Reading nanobody edits against a secreted protein

Target, a secreted protein or one domain of it: MIKSEGVAVSGTDEPDFSGLEGGEEQAAEDAVQEVVNWYNTQIIAERRAPVPDEERLEELKAGRQAALADQAQLVTADPQEAERIAVVYAARLRDLKES

Starting nanobody (both chains are numbered sequentially): QVQLQESGGGLVQAGGSLRLSCTTSGFPSSIYNNSWFRQAPGEEREFVGAIFWADGSTDYADSVKGRFTISRDNAKNTFYLQMNSLKTEDTAVYYCAKSATLNPRNPNAPGTYWGQGTQVTVSS

Predicted complex (target, then binder):
């Protein structure tokens, strides 16, 4: 590879793509990832339970798959869609933790 | 453990109305969007409409806009499809579904749960 690829985009004065439109996309990605993390934690806990509930385990896996599918959609999301995803997933995490 | 059960299907004359119900159980709280699909013989399952969990907004297929309305009663774990001004083209098996994805139009979305279907027949 011949480009100076390894440069981490940490410069604040450089016109980089993450700085121009990454706020909404990054917030959405973080929000979805928080829900994925919650599912991963619950799946691990369920597998380690004295009597694992297989139906709950399958539900958790399905919910994680749905979150991963929405995360993949972020690749093509515009800023308005990304903001919507961030808001919805933040609310979803709150409801999941309270349930 | 999760269950969805449609009811309210039947035979109705064109121009008439019918209300379908989907009673659900075993779903965790309110994270799932609620949707209706339909399938006529020899055709693929077609999106009819959805109501989104987060804000209650709705989305409908163009073919049913203005005629069909989705609503929900969370206290009864039930959501509904009110079908008005029915046409013979609306004849199909109607399925309710719940999915956690934000793309309820896709019948193949991962994490989607389906009811068994209820027949709606619209005669001329």
């Amino acid at each position: 590879m011949i480009k100076s690829e390894g440069v981490a985009v940490s410069g604040t004065d450089e016109p980089d793509f993450s700085g121009l439109e990454g706020g909404e996309e990054q917030a959405a990605e973080d929000a979805v990832q928080e829900v994925v993390n919650w599912y991963n934690t619950q799946i691990i806990a369920e597998r380690r339970a004295p009597v694992p509930d297989e139906e709950r385990l399958e539900e958790l896996k399905a919910g994680r798959q749905a979150a991963l599918a929405d995360q993949a959609q972020l690749v093509t999301a515009d800023p308005q869609e990304a903001e919507r995803i961030a808001v919805v997933y933040a609310a979803r995490l709150r409801d999941l933790k309270e349930s | 453990q999760v269950q969805l059960q449609e009811s309210g299907g039947g035979l109705v004359q064109a121009g008439g109305s019918l209300r379908l119900s989907c009673t659900t159980s075993g779903f965790p709280s309110s994270i799932y969007n609620n949707s209706w699909f339909r399938q006529a013989p020899g055709e693929e399952r077609e999106f009819v409409g959805a109501i989104f969990w987060a804000d209650g907004s709705t989305d409908y297929a163009d073919s049913v806009k203005g005629r069909f309305t989705i609503s929900r009663d969370n206290a009864k774990n039930t959501f509904y499809l009110q079908m008005n001004s029915l046409k013979t083209e609306d004849t199909a098996v109607y399925y309710c579904a719940k999915s956690a994805t934000l793309n309820p139009r896709n019948p193949n979305a991962p994490g989607t749960y389906w009811g068994q279907g209820t027949q709606v027949t619209v005669s001329s």

Every structure and binding outcome here comes from computation, with nothing measured.

Round 1. What happens when the starting nanobody takes Phe52 to Leu in CDR2 and Thr101 to Ile in CDR3?

Prediction: A large predicted loss, so the starting design remains the current lead. Thr101 rests against target Ala66, while Phe52 has no consistent partner on the target. The variant cannot be placed reliably, and the effects of the two edits cannot be separated.

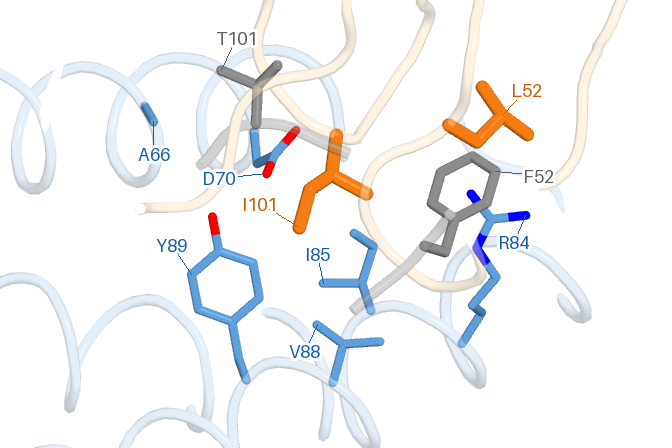
Thr101 to Ile and Phe52 to Leu, with old side chains gray, new ones orange, and target residues including Ala66, Asp70 and Val88 blue. Dashes in these pictures mark polar contacts in a single prediction; the description keeps to bonds found in a majority of the models.

Round 2. How do Pro110 to Ile and Gly111 to Leu, both in CDR3, fare?

Prediction: Computed binding goes down, and the pair is dropped. Pro110 lies against target Gln65 and Ala69, and Gly111 grazes target Ala62. The edited nanobody has no dependable placement. Proline restricts the backbone and glycine permits unusual turns, so replacing them may distort the loop.

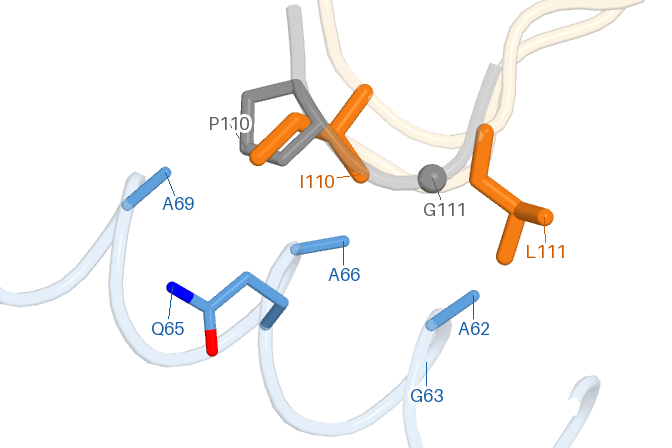
Pro110 to Ile and Gly111 to Leu beside target Ala62, Gln65 and Ala69.

Round 3. What does Leu102 to Arg do in CDR3?

Prediction: The modelled interface deteriorates sharply, so leucine stays. Leu102 nestles among target Asp70, Ile85, Val88 and Tyr89, with a backbone hydrogen bond to Asp70. Arginine yields no trustworthy complex. Although it could in principle pair with Asp70, its charge probably suits this largely hydrophobic patch poorly.

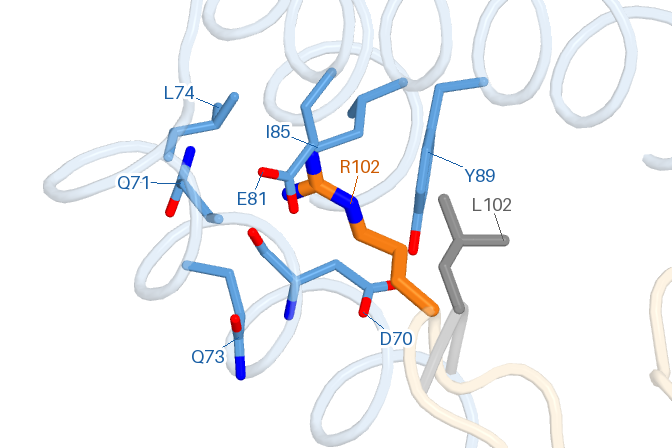
Leu102 to Arg, laid onto the earlier pose, near target Asp70, Ile85 and Tyr89.

Round 4. What follows from Ser30 to His in CDR1?

Prediction: Predicted binding is essentially unchanged, and serine is retained. Ser30 hydrogen bonds to target Asp95, which histidine only brushes. That particular bond therefore seems to contribute little.

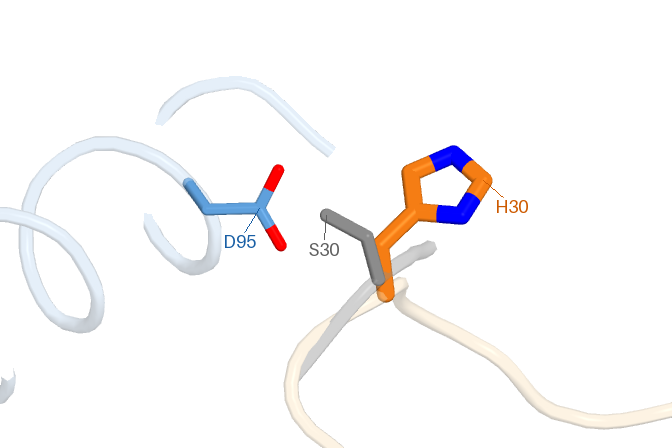
Ser30 to His next to target Asp95.

Round 5. How does CDR3 respond to Gly111 to Tyr?

Prediction: The variant badly underperforms in silico and is set aside. Glycine sits just within reach of target Ala62, whereas tyrosine leaves the binding arrangement uncertain. There may be too little room for a ring beside this helix, or the loop may need glycine's flexibility.

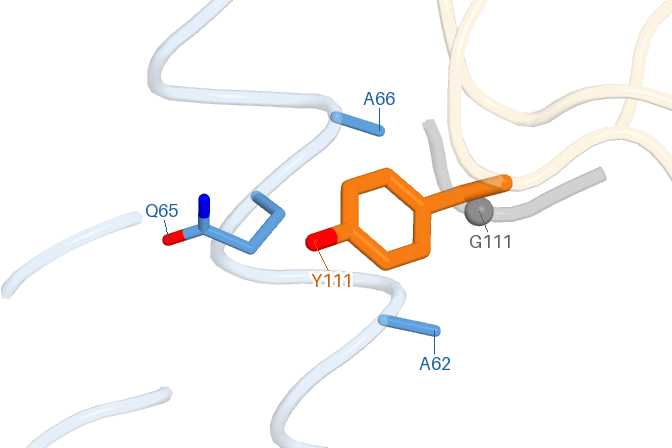
Gly111 to Tyr facing target Ala62, Gln65 and Ala66.

Round 6. What is the effect of Thr101 to Lys in CDR3?

Prediction: Computed binding falls steeply, so Thr101 remains. Threonine fits against target Ala66, but no reliable complex emerges with lysine. A long, charged side chain plausibly fits this close approach less well than a compact one.

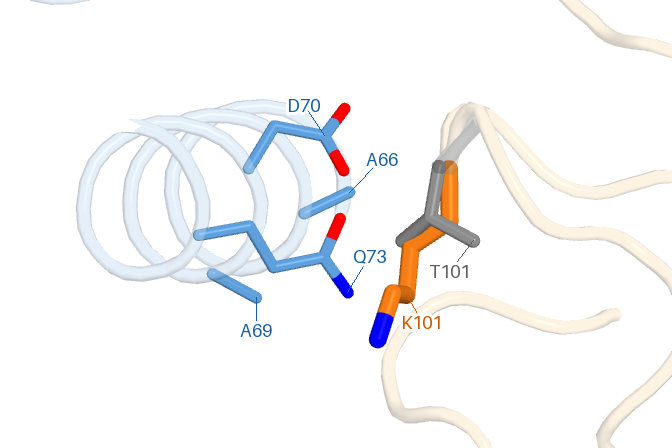
Thr101 to Lys near target Ala66, Ala69 and Asp70.

Round 7. What comes of Ala54 to Leu in CDR2?

Prediction: A large predicted gain makes this the current lead. Alanine scarcely reaches target Val88, while leucine settles against both Val88 and Ala91. The longer hydrocarbon side chain probably covers nonpolar helix surface that alanine leaves exposed.

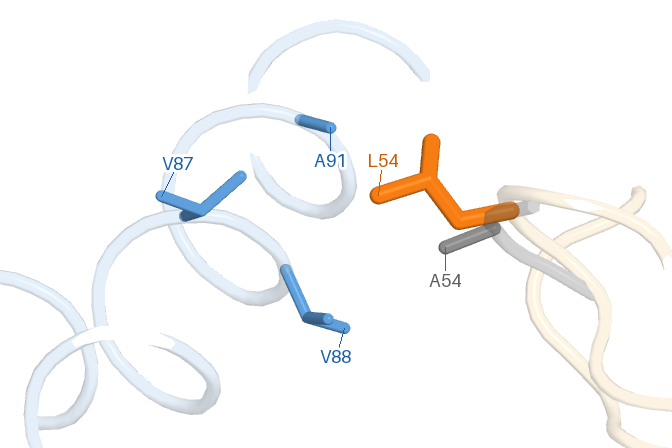
Ala54 to Leu beside target Val87, Val88 and Ala91.

Round 8. How does the same substitution behave in CDR3, as Ala100 to Leu?

Prediction: Predicted binding is reduced, and the current lead keeps alanine. Leucine preserves the backbone hydrogen bond to target Arg92 and adds packing against target Gly63 and Ala66. Elsewhere, binder Ile31 gains contact with target Asp95, and binder Pro110 with Ala66. However, Ile31 loses its backbone bond to Arg92, and binder Val2 leaves target Glu59. These losses may outweigh the added packing.

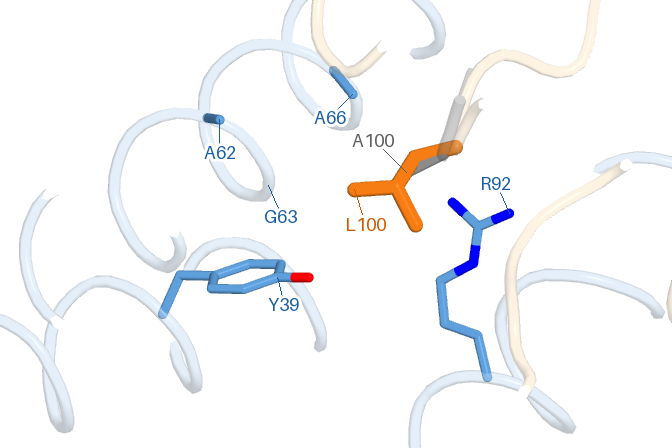
Ala100 to Leu among target Gly63, Ala66 and Arg92.

Round 9. What does the nanobody's Ser99 to Thr edit do in CDR3?

Prediction: Computed binding holds about level, and the edit is not kept. Neither side chain makes lasting contact with the target, which may be why the extra methyl group matters little.

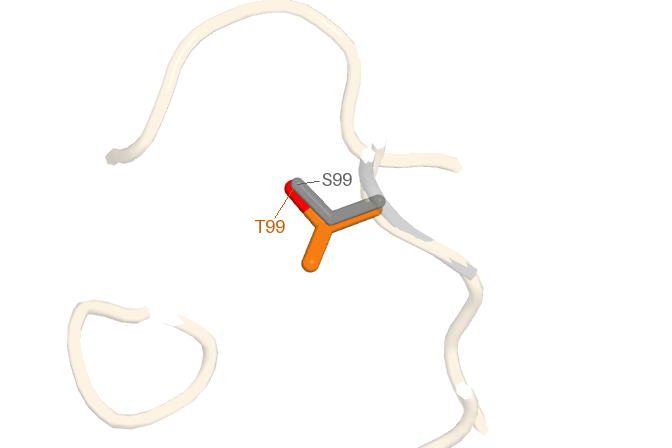
Binder Ser99 to Thr, with no target residue close enough to draw.

Round 10. What if CDR3 takes Ala100 to Leu together with Gly111 to Ala?

Prediction: The pair underperforms in silico and is discarded. Leu100 lies against target Arg92 and keeps the backbone bond to it, while Ala111 firms up glycine's faint contact with target Ala62. The surrounding gains and losses of round 8 recur, and binder Thr101 also parts from target Ala66. Closer local packing again appears to carry a cost elsewhere.

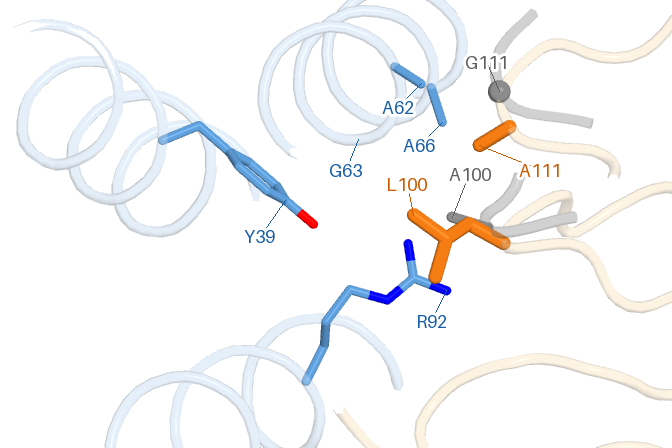
Ala100 to Leu and Gly111 to Ala with target Ala62, Ala66 and Arg92.

Round 11. How do Ser29 to Pro in CDR1 and Tyr113 to Phe in CDR3 compare with the current lead?

Prediction: A predicted loss, so neither is adopted. Ser29 skims target Leu96 and Ser99, whereas proline has no steady partner. Tyr113 lightly touches target Glu58, Glu59 and Ala62, while phenylalanine sits against Ala62 alone. Either a stiffer CDR1 or the missing hydroxyl near the glutamates could be responsible.

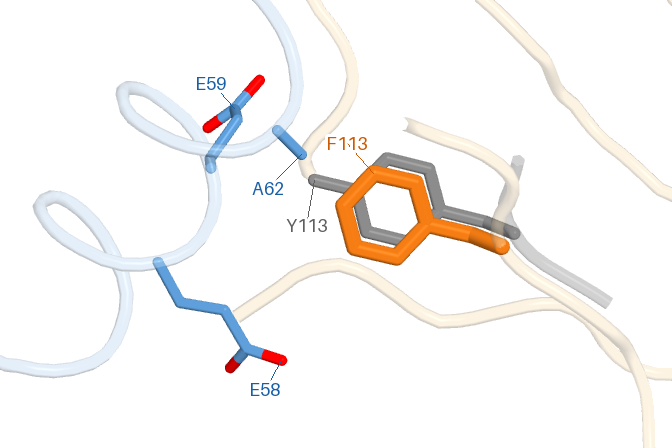
Tyr113 to Phe near target Glu58, Glu59 and Ala62.

Round 12. What results from Thr101 to Trp with Pro110 to Val in CDR3?

Prediction: Predicted binding is greatly reduced, leaving the current lead in place. Both original residues lie along the target helix bearing Gln65, Ala66 and Ala69, and the variant finds no convincing position. Tryptophan may crowd that helix, though losing proline could also matter.

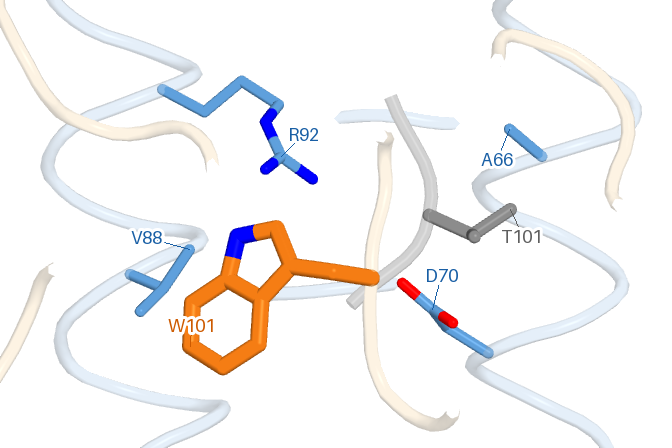
Thr101 to Trp amid target Ala66, Asp70, Val88 and Arg92.

Round 13. What about Ser29 to Phe in CDR1 with Thr101 to Leu in CDR3?

Prediction: The modelled interface deteriorates severely, and both edits are dropped. Ser29's light touch on target Leu96 and Ser99 and Thr101's contact with target Ala66 give way to a complex too uncertain to read. Every variant replacing Thr101 fares much worse, suggesting limited room there, although only lysine is tested alone.

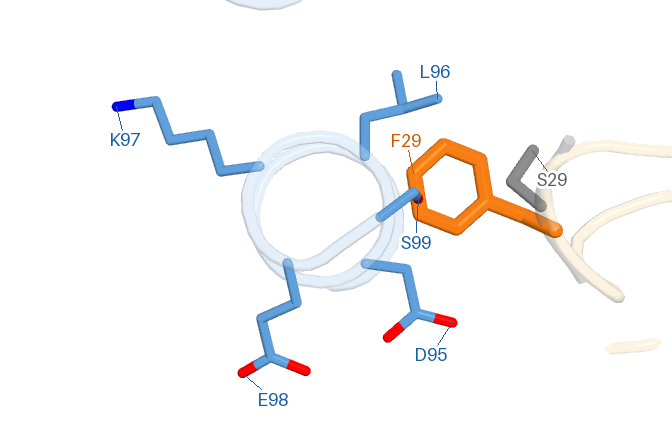
Ser29 to Phe, laid onto the earlier pose, near target Asp95, Leu96 and Ser99.

Round 14. What happens when Pro28 to Thr in CDR1 accompanies Ala100 to Leu in CDR3?

Prediction: Computed binding goes up, and both edits join Leu54 in the current lead. Pro28 only grazes target Glu59 and Ser99. Threonine hydrogen bonds to target Arg56 and Glu59, leans on Arg56 and adds a backbone bond to Glu59. Binder Tyr32 also gains a hydrogen bond to Glu59.

Leu100 meets target Ala66 and keeps its backbone bond to target Arg92, while binder Val2, Ile31 and Thr101 lose the same contacts as in round 10. Since Leu100 alone is a predicted loss, the comparison credits Thr28. Its hydroxyl and backbone NH, both absent from proline, probably suit this charged patch.

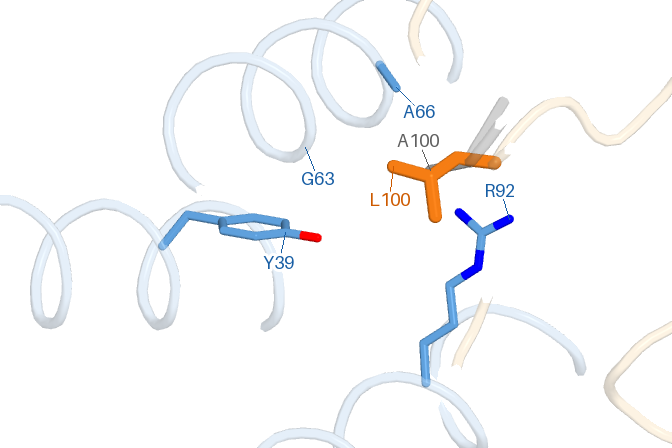
Ala100 to Leu beside target Tyr39, Gly63, Ala66 and Arg92.

Round 15. How do Tyr32 to Arg in CDR1 and Leu54 to Val in CDR2 perform?

Prediction: Predicted binding is reduced, so the current lead stands. Arginine forfeits tyrosine's hydrogen bond to target Glu59 and finds no stable partner, despite the complementary charge. The nanobody shifts, with Val54 touching target Arg84, Val87 and Val88, where leucine meets only Val88. CDR1 gains contacts with target Ala91, Arg92 and Asp95, but binder Thr28 loses its hydrogen bond to target Arg56 and its backbone bond to Glu59. That loosening may explain the decline, though neither edit is isolated.

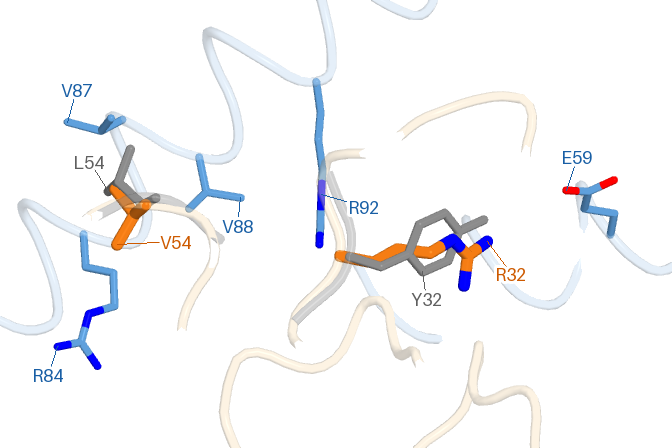
Leu54 to Val and Tyr32 to Arg, with the old binder laid onto the new pose, near target Glu59, Arg84, Val87 and Val88.

Round 16. What do Asn33 to Asp and Asn34 to Asp do in CDR1?

Prediction: The modelled interface improves, and the pair is carried forward. Each edit swaps a neutral amide for a similarly sized, negatively charged group. Neither position steadily touches the target before or after, so the contacts do not explain the gain.

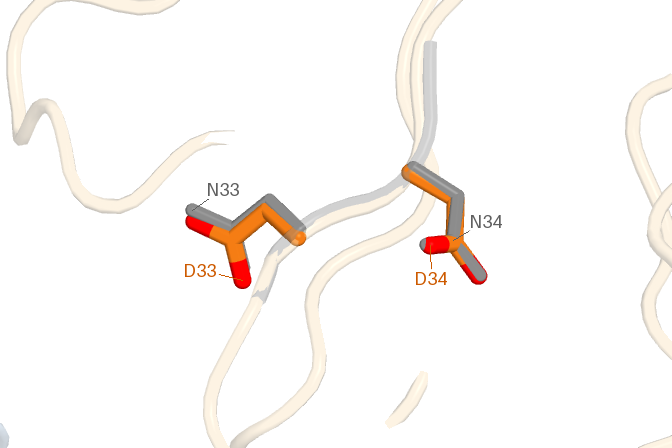
Asn33 to Asp and Asn34 to Asp, with no target residue close enough to draw.

Round 17. What is the effect of Ile31 to Val in CDR1?

Prediction: A large predicted loss, so isoleucine stays. Both side chains lie against target Arg92, Asp95 and Leu96. With valine, binder Ser29 loses a backbone bond to target Glu59 and binder Leu100 leaves target Ala66, while binder Leu54 and Pro110 pick up target Val88 and Ala69, respectively. The shorter side chain may alter how the nanobody sits, but these contacts only partly explain so large a drop.

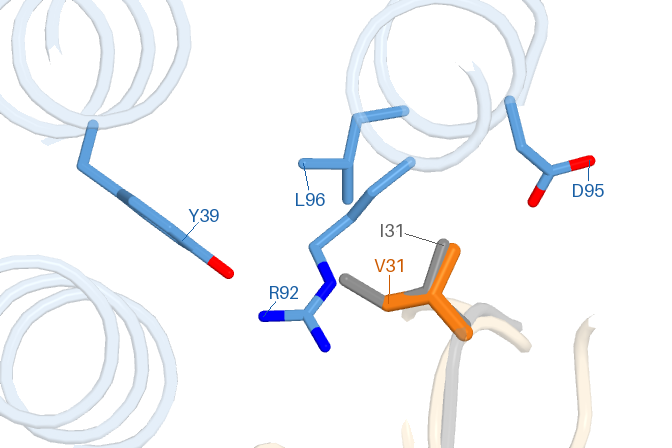
Ile31 to Val against target Arg92, Asp95 and Leu96.

The best design overall comes from round 16 and far outperforms the start in silico. It carries Pro28 to Thr, Asn33 to Asp, Asn34 to Asp, Ala54 to Leu and Ala100 to Leu.

Its sequence: QVQLQESGGGLVQAGGSLRLSCTTSGFTSSIYDDSWFRQAPGEEREFVGAIFWLDGSTDYADSVKGRFTISRDNAKNTFYLQMNSLKTEDTAVYYCAKSLTLNPRNPNAPGTYWGQGTQVTVSS

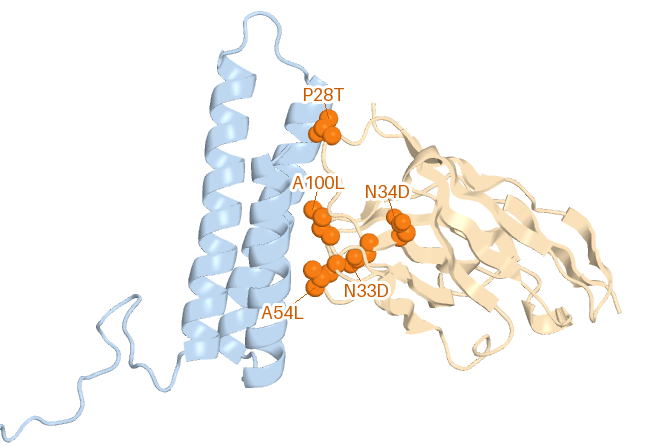
The whole final complex, with the target pale blue, the binder pale orange and side chains that differ from the start as orange spheres.

The predictions favor a binder that combines polar contacts with closely fitted hydrophobic side chains along the target's helices. Binder Thr28 and Tyr32 offer hydroxyls to the charged patch at target Arg56 and Glu59. Binder Ile31 and Trp53 cover the stretch from target Ala91 to Leu96, and binder Leu102 supplies nonpolar bulk at target Ile85 and Val88. Leucine is favored over alanine at binder position 54, although its packing does not persist in every model. Binder Asp33 and Asp34 are supported only as a pair, and Leu100 only alongside Thr28.

In the binder, the predictions disfavor shortening Ile31, putting arginine at 102 or adding bulk at Gly111. Larger residues at Thr101 and replacements for Pro110 also look unfavorable, though that evidence comes mostly from paired edits. Extra packing is best judged by what it does to the rest of the modelled interface.